Target: Tyrosine specific protein phosphatases domain-containing protein, from the Terrabacteria group.

Target sequence (possibly a single domain): MAAHGCAIANSYWVLPGRFLAGRYPCSVDEDEACGRLRWLLEQGIDFLIDLTEAGEAGLVPYTALLSKEAAGVRREVSHTRLSIPDMCTPSPRQMRRILDKLDEALQLGRTVYLHCYGGIGRTGTVVGCYLVRHGMSGPQAIAQIAQWRSLTPDGWKPSPETRPQTDLVLRWAQLD

Starting binder: SDFEHQKEMLKIAFKSDDITPEQAATLRRNASKYIIENPPSLEEVKELLDLAEKIVEKVEKRLQ

Modelled complex:
């Protein structure tokens, strides 16, 4: 995505115009939250995969605001929670379920936003396994994420965030 | 630890044969930024920077 096309810090296009990955799109400031959600809709996002747990870290739910913003522009938008506990690694079965839902949404022509809280750990794990499912080696997938994230404020931090998360990406070709 | 995770990410890239020159440059830059943001011991700085340089060198040899 070109220059200032990203209103959500730590987000990046995995498939330009089709699959965006990043951080939680809401904040305690409702005007800021509305602006970010509107920006997502303007990018064509109509399917959100939410990796956070309900109530995690006191996060303000955004689904009501998202529905209001979508109705305001006559768009339908779907939100699906496929939670992974923060700093944890999903089981291979859980990862397959997430990747299958992601592939299904993309195949049906949806434009997807995949997010966790920070956009680094859980999001990076899912993106990494997605890339491996679709032909990259684990090391390639990890380097590709670093390259995409290099333009974000926290791009120097490893993604995925933990050793177990990284190991899942590295092993995914055998586990998928 | 944060240092061990940073080192492991570089080792993963070093063992791979399909890292691009842009990806290698990104990894070297990221190692430098990590050092600035979370200054490790002098020995740890040397380890990370040596490994980052080896990645760049490996990619350069592959492409000539």
């Amino acid at each position: 995505m070109a220059a200032h096309g990203c209103a959500i810090a730590n987000s990046y296009w995995v498939l330009p115009g089709r699959f965006l990955a990043g951080r939680y799109p809401c904040s305690v400031d409702e005007d800021e939250a509305c602006g970010r959600l509107r920006w997502l809709l303007e990018q064509g996002i109509d399917f959100l995969i939410d990796l956070t747990e309900a109530g995690e870290a006191g996060l303000v739910p955004y689904t009501a605001l998202l529905s209001k913003e979508a109705a305001g522009v006559r768009r339908e938008v779907s939100h699906t929670r496929l939670s992974i506990p923060d700093m944890c690694t999903p089981s291979p079965r859980q990862m397959r379920r997430i990747l299958d839902k992601l592939d299904e949404a993309l195949q049906l022509g949806r434009t997807v936003y995949l997010h966790c809280y920070g956009g680094i750990g859980r999001t990076g794990t899912v993106v990494g396994c997605y890339l491996v499912r679709h032909g990259m080696s684990g090391p390639q997938a990890i380097a590709q994420i670093a390259q995409w994230r290099s333009l974000t404020p926290d791009g120097w931090k490893p993604s995925p965030e933990t050793r177990p998360q990284t190991d899942l990406v590295l092993r995914w070709a055998q586990l998928d | 630890s944060d240092f061990e995770h940073q080192k492991e990410m570089l080792k993963i890239a070093f063992k791979s044969d399909d890292i691009t020159p842009e990806q290698a440059a990104t990894l070297r830059r990221n190692a430098s930024k990590y050092i600035i943001e979370n200054p490790p011991s002098l020995e740890e700085v040397k380890e990370l920077l040596d490994l980052a340089e080896k990645i760049v060198e490996k990619v350069e040899k592959r492409l000539q």

All structures here were computed, and every effect on binding comes from a calculation on the modelled interface rather than from an experiment.

## Step 1: Positions 6, 23 and 32

Q6->V + Q23->M + S32->I was predicted to strengthen binding and became the running best. In the binder's second helix, M23 gave up glutamine's hydrogen bond to target Q147 and lay against target A143 and Q144, where a flexible nonpolar chain may fit well. V6 kept the contact with target P158, and I32 had no lasting partner. No single substitution could be credited.

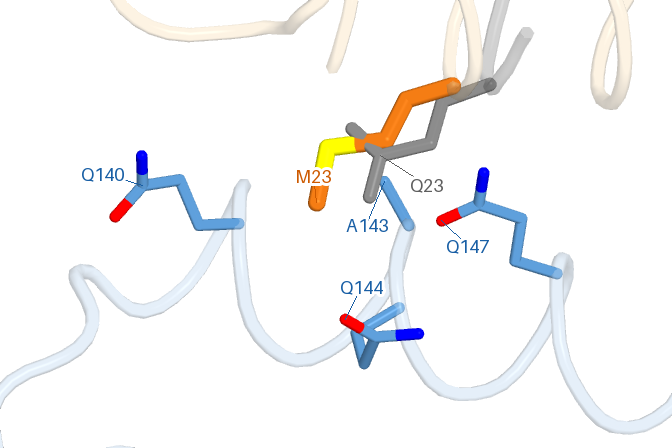
Q23->M beside target Q140, A143, Q144 and Q147, with the old side chain gray, the new one orange and target residues blue. Here and below, any dashes link polar atoms that lie close in one sampled model; only those that persist from model to model count as bonds in the text.

## Step 2: Positions 8 and 9

E8->W + M9->I outperformed the running best in silico and replaced it. In the first helix, W8 traded a salt bridge with target R163 for packing across R163, T166, D167 and L170. I9 retained only target P158, losing I142, P160 and T166. The broad indole ring may have more than covered those losses.

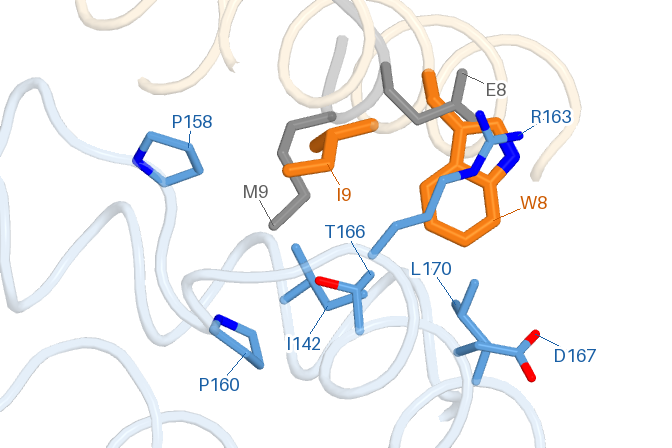
E8->W and M9->I near target I142, P158, R163, T166 and L170.

## Step 3: Position 16

S16->G was predicted to bind worse and was dropped. This binder loop serine had rested on target P139, and glycine lost that contact. Added loop flexibility may also have hurt.

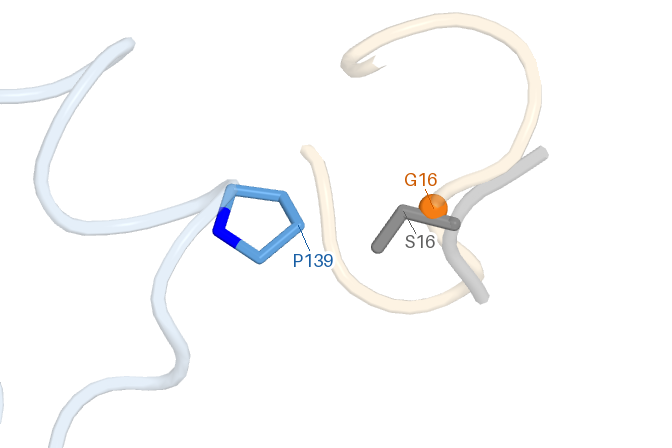
S16->G beside target P139.

## Step 4: Positions 5, 22 and 23

H5->Y + E22->Q + M23->K was far less likely to bind, by the model, and was discarded. No reliable pose emerged, leaving the cause open. Binder H5 had hydrogen-bonded to target T166 and the E161 backbone, and E22 to target Q147. Lysine brought a charge where M23 had covered target A143.

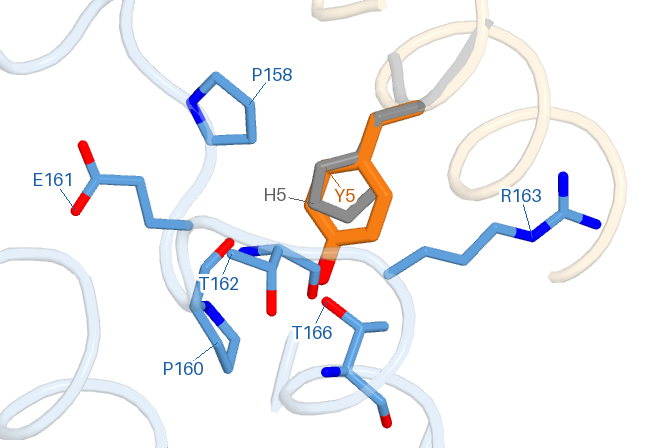
H5->Y, overlaid on the earlier pose, near target P158, E161, R163 and T166.

## Step 5: Positions 16, 18 and 26

S16->V + D18->S + T26->E was predicted to weaken binding sharply and was rejected. The model could not place the binder with confidence. Loop residue D18 had hydrogen-bonded to target S137, which a shorter serine might not reach. Larger side chains at 16 and 26 could also have crowded target P139 and A146.

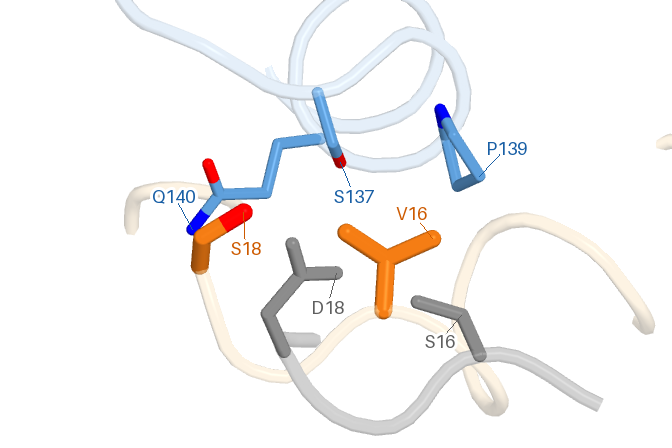
S16->V and D18->S, overlaid on the earlier pose, near target S137, P139 and Q140.

## Step 6: Positions 18, 23 and 37

D18->T + M23->L + E37->N badly underperformed in silico and was set aside. The binder's placement became uncertain. Its D18 had held target S137 and Q140, M23 had spanned Q140, A143 and Q144, and E37 had touched W156. Any of these could have been disturbed.

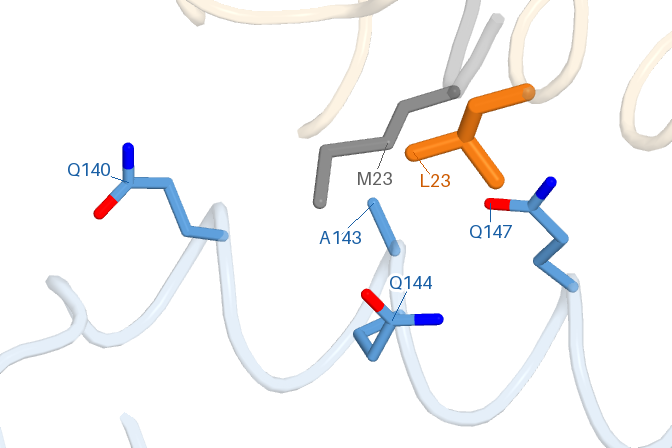
M23->L beside target Q140, A143, Q144 and Q147.

## Step 7: Positions 6 and 19

V6->F + I19->M left predicted binding about the same, so the running best stood. Binder F6 met target P158 as valine had. In the loop, M19 extended isoleucine's contact with target P139 to Q140 and A143, without net benefit.

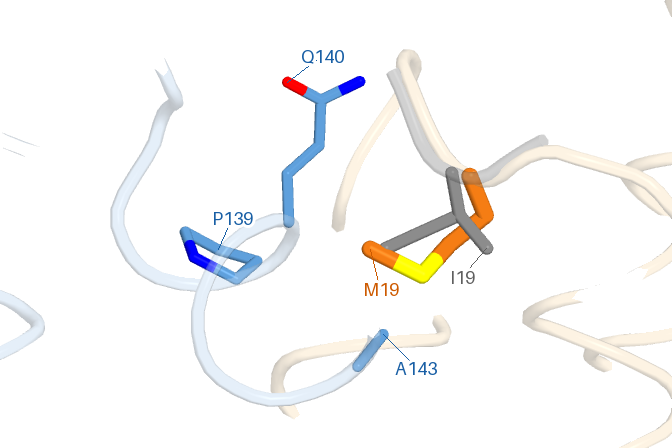
I19->M beside target P139, Q140 and A143.

## Step 8: Position 37

E37->P was less likely to bind, by the model, and was not kept. Both binder residues touched target W156, so the contacts did not explain the decline. Proline lacks a backbone NH and may have distorted the end of the second helix.

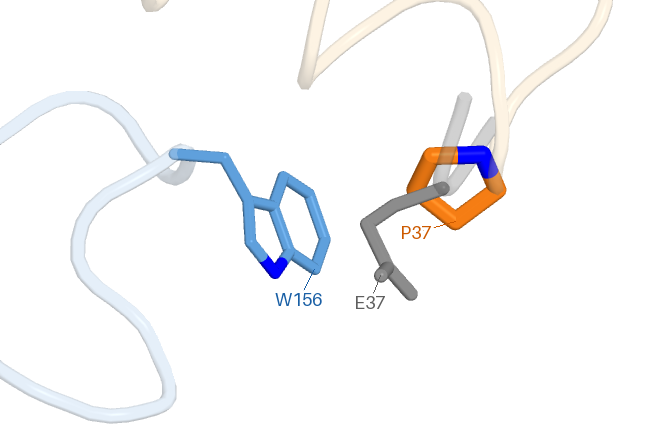
E37->P beside target W156.

## Step 9: Position 5

H5->Y was predicted to bind better and became the running best. Like histidine, binder Y5 hydrogen-bonded to target T166 and lay against E161, T162 and R163. It added packing on P158 and T166, and swapped the backbone hydrogen bond at E161 for bonds at P160 and T162. A longer ring with a hydroxyl apparently suited this target loop. Step 4's decline therefore probably involved E22->Q or M23->K.

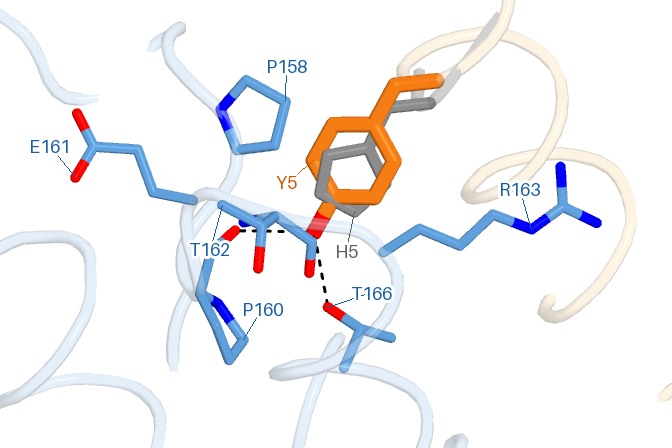
H5->Y among target P158, P160, E161, T162, R163 and T166.

## Step 10: Positions 27 and 34

L27->Y + Y34->F was predicted to strengthen binding and was carried forward. Binder L27 had only grazed target A143 and A146, whereas Y27 sat against A143 and hydrogen-bonded to its backbone. F34 stayed on target W156. The new bond was a plausible source of the gain, though binder E22 lost its bond to target Q147 and neither substitution was tested alone.

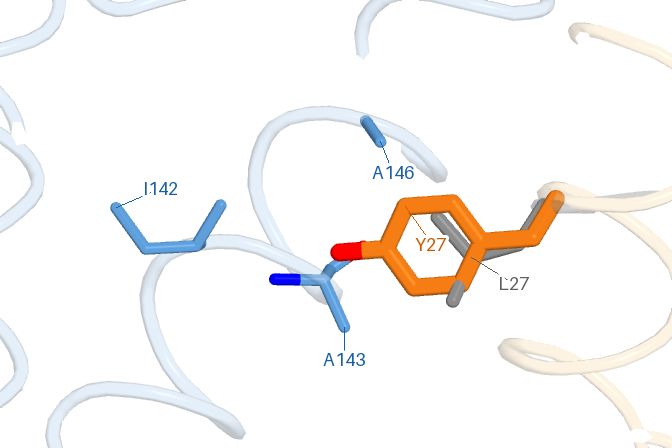
L27->Y beside target I142, A143 and A146.

## Step 11: Positions 12, 16 and 38

I12->Y + S16->L + N38->V was predicted to bind much worse and was discarded. It yielded no dependable pose. Binder I12 had fitted against target P139 and L170, with S16 also on P139, so enlarging both may have overfilled that spot. N38's contact with target W156 was also at stake.

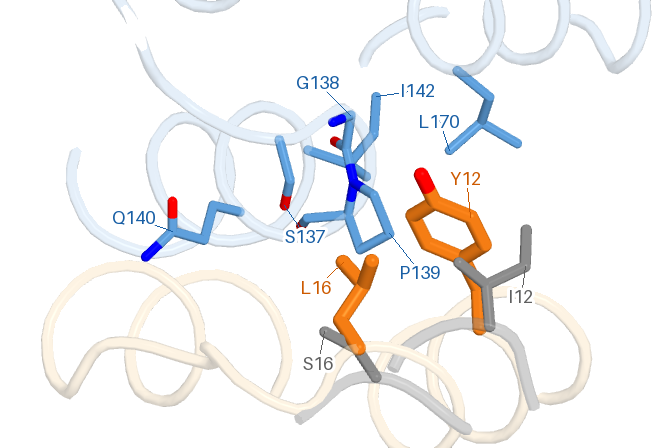
I12->Y and S16->L, overlaid on the earlier pose, near target P139, I142 and L170.

## Step 12: Positions 19, 37 and 38

I19->M + E37->D + N38->E performed about as well as the running best in silico and was not adopted. Binder M19 again settled against target P139, Q140 and A143. D37 added a hydrogen bond to target W156, and E38 kept asparagine's contact there. As in step 7, extra contacts brought no clear gain.

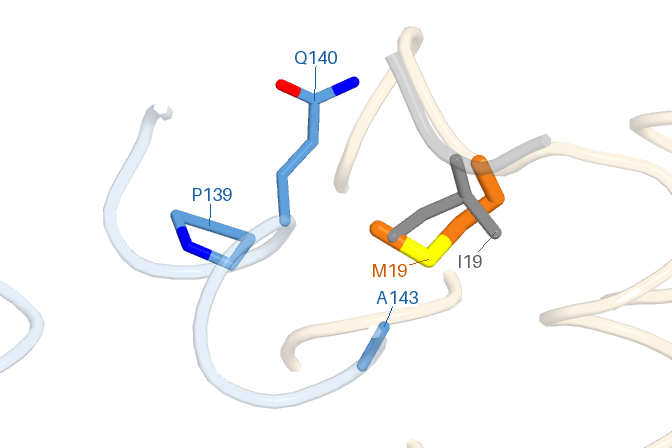
I19->M near target P139, Q140 and A143.

## Step 13: Positions 26 and 27

T26->L + Y27->F was predicted to weaken binding greatly and was rejected. Binder L26 still touched target A146 and Q147. F27 stayed on target A143 but had no hydroxyl to bond with its backbone. That loss, crowding by leucine, or both may have been responsible.

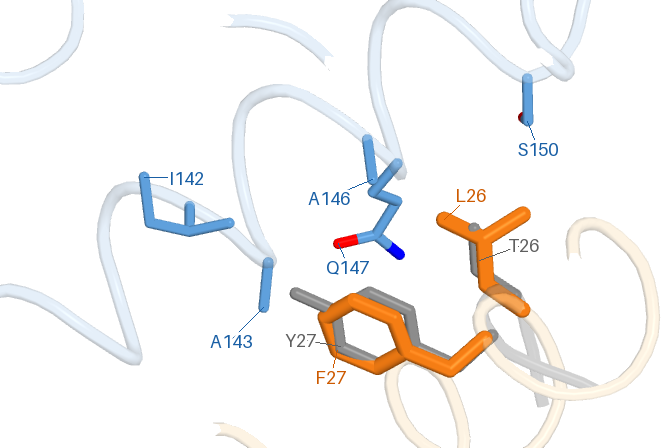
T26->L and Y27->F beside target A143, A146, Q147 and S150.

## Step 14: Positions 5, 19 and 33

Y5->F + I19->S + K33->L was much less likely to bind, by the model, and was dropped. No trustworthy pose was found. Binder K33 had lain on target W156, while I19 had made only faint contact. Phenylalanine could not supply Y5's side-chain hydrogen bonding, making it a reasonable but unproven suspect.

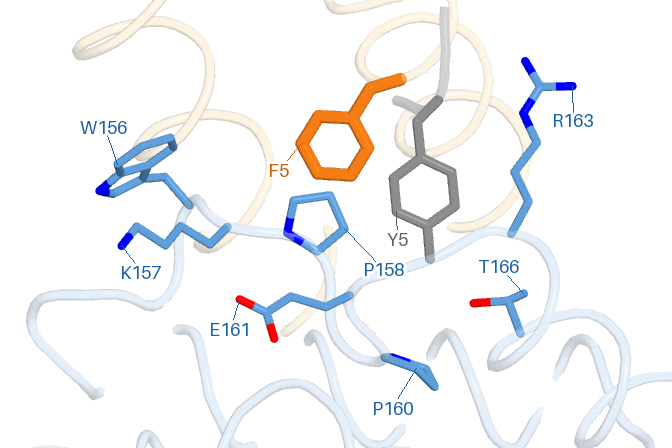
Y5->F, overlaid on the earlier pose, near target P158, P160, E161, R163 and T166.

## Step 15: Positions 11, 26 and 51

K11->E + T26->A + L51->I outperformed the running best in silico and took its place. Binder A26 kept target Q147 but released A146. Binder Y27 now packed against A146, while N30 bonded to its backbone and touched target S150. A smaller residue may have let the second helix settle closer. Positions 11 and 51 made no persistent target contact, though indirect effects remained possible.

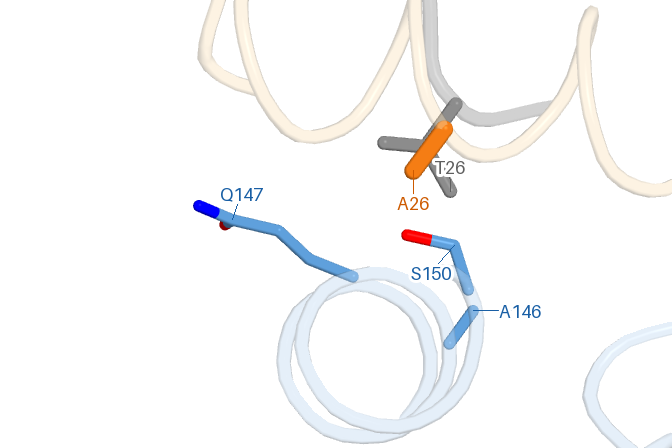
T26->A beside target A146, Q147 and S150.

## Step 16: Positions 18 and 23

D18->T + M23->N was predicted to bind far worse and was not kept. The model found no convincing placement. Binder D18's bond to target S137 was again at risk, and a short, polar asparagine was unlikely to match M23's reach from target Q140 to Q147.

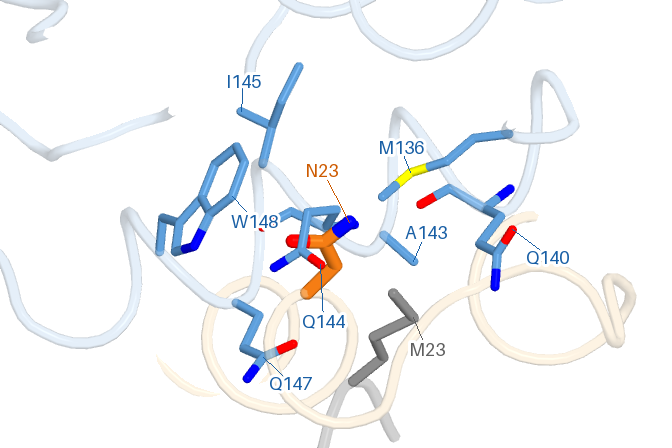
M23->N, overlaid on the earlier pose, near target Q140, A143, Q144 and Q147.

## Step 17: Positions 5, 22 and 34

Y5->N + E22->D + F34->I underperformed severely in silico and was discarded. The pose was unresolved. The binder lost the aromatic rings that had met the target's P158 to R163 stretch and W156, probably a greater cost than shortening E22, which had only brushed target Q147.

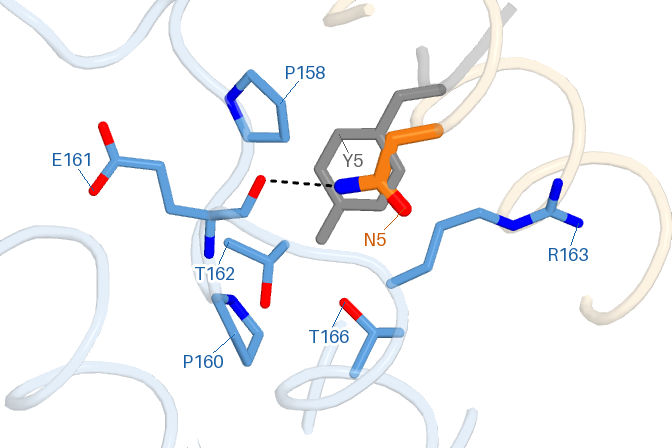
Y5->N near target P158, P160, E161, T162, R163 and T166.

## The resulting design

The overall best came from step 15 and carried the substitutions of steps 1, 2, 9, 10 and 15. It was predicted to bind far better than the starting binder, with a confidently modelled interface.

Final binder: SDFEYVKWILEIAFKSDDITPEMAAAYRRNAIKFIIENPPSLEEVKELLDIAEKIVEKVEKRLQ

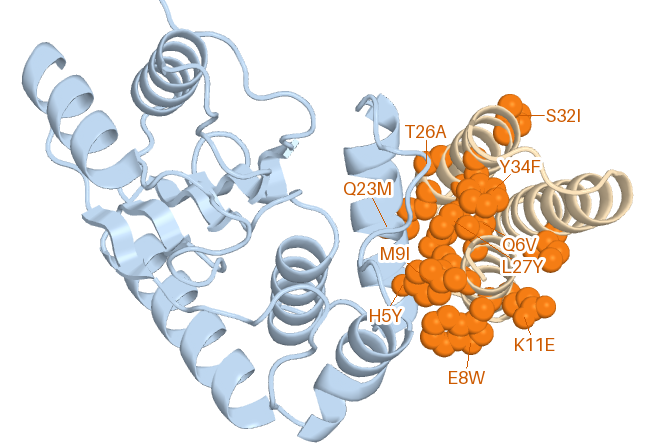
The final complex, with the target pale blue, the binder pale orange and side chains that differ from the start as orange spheres.

## What the target wants

In the binder's first helix, the predictions favored tyrosine at 5, packing along target P158 to R163 and hydrogen-bonding to the backbone there and to T166. This was the only gain traced to a single substitution. The favored designs also had a large aromatic at 8 over target R163, T166 and L170, and aliphatic residues at 6, 9 and 12 against P158, I142 and P139.

In the binder's loop, they retained serine at 16 on target P139 and aspartate at 18 bonded to S137. In the second helix, they favored methionine at 23, a small residue at 26 and tyrosine at 27 along the target helix bearing A143. Binder N30 bonded to the target backbone, and K33, F34, E37 and N38 gathered around target W156.

The predictions argued directly against glycine at 16 and proline at 37. Evidence from combined substitutions also cautioned against replacing D18, M23 or the tyrosines at 5 and 27, and against adding bulk at 12, 16 or 26.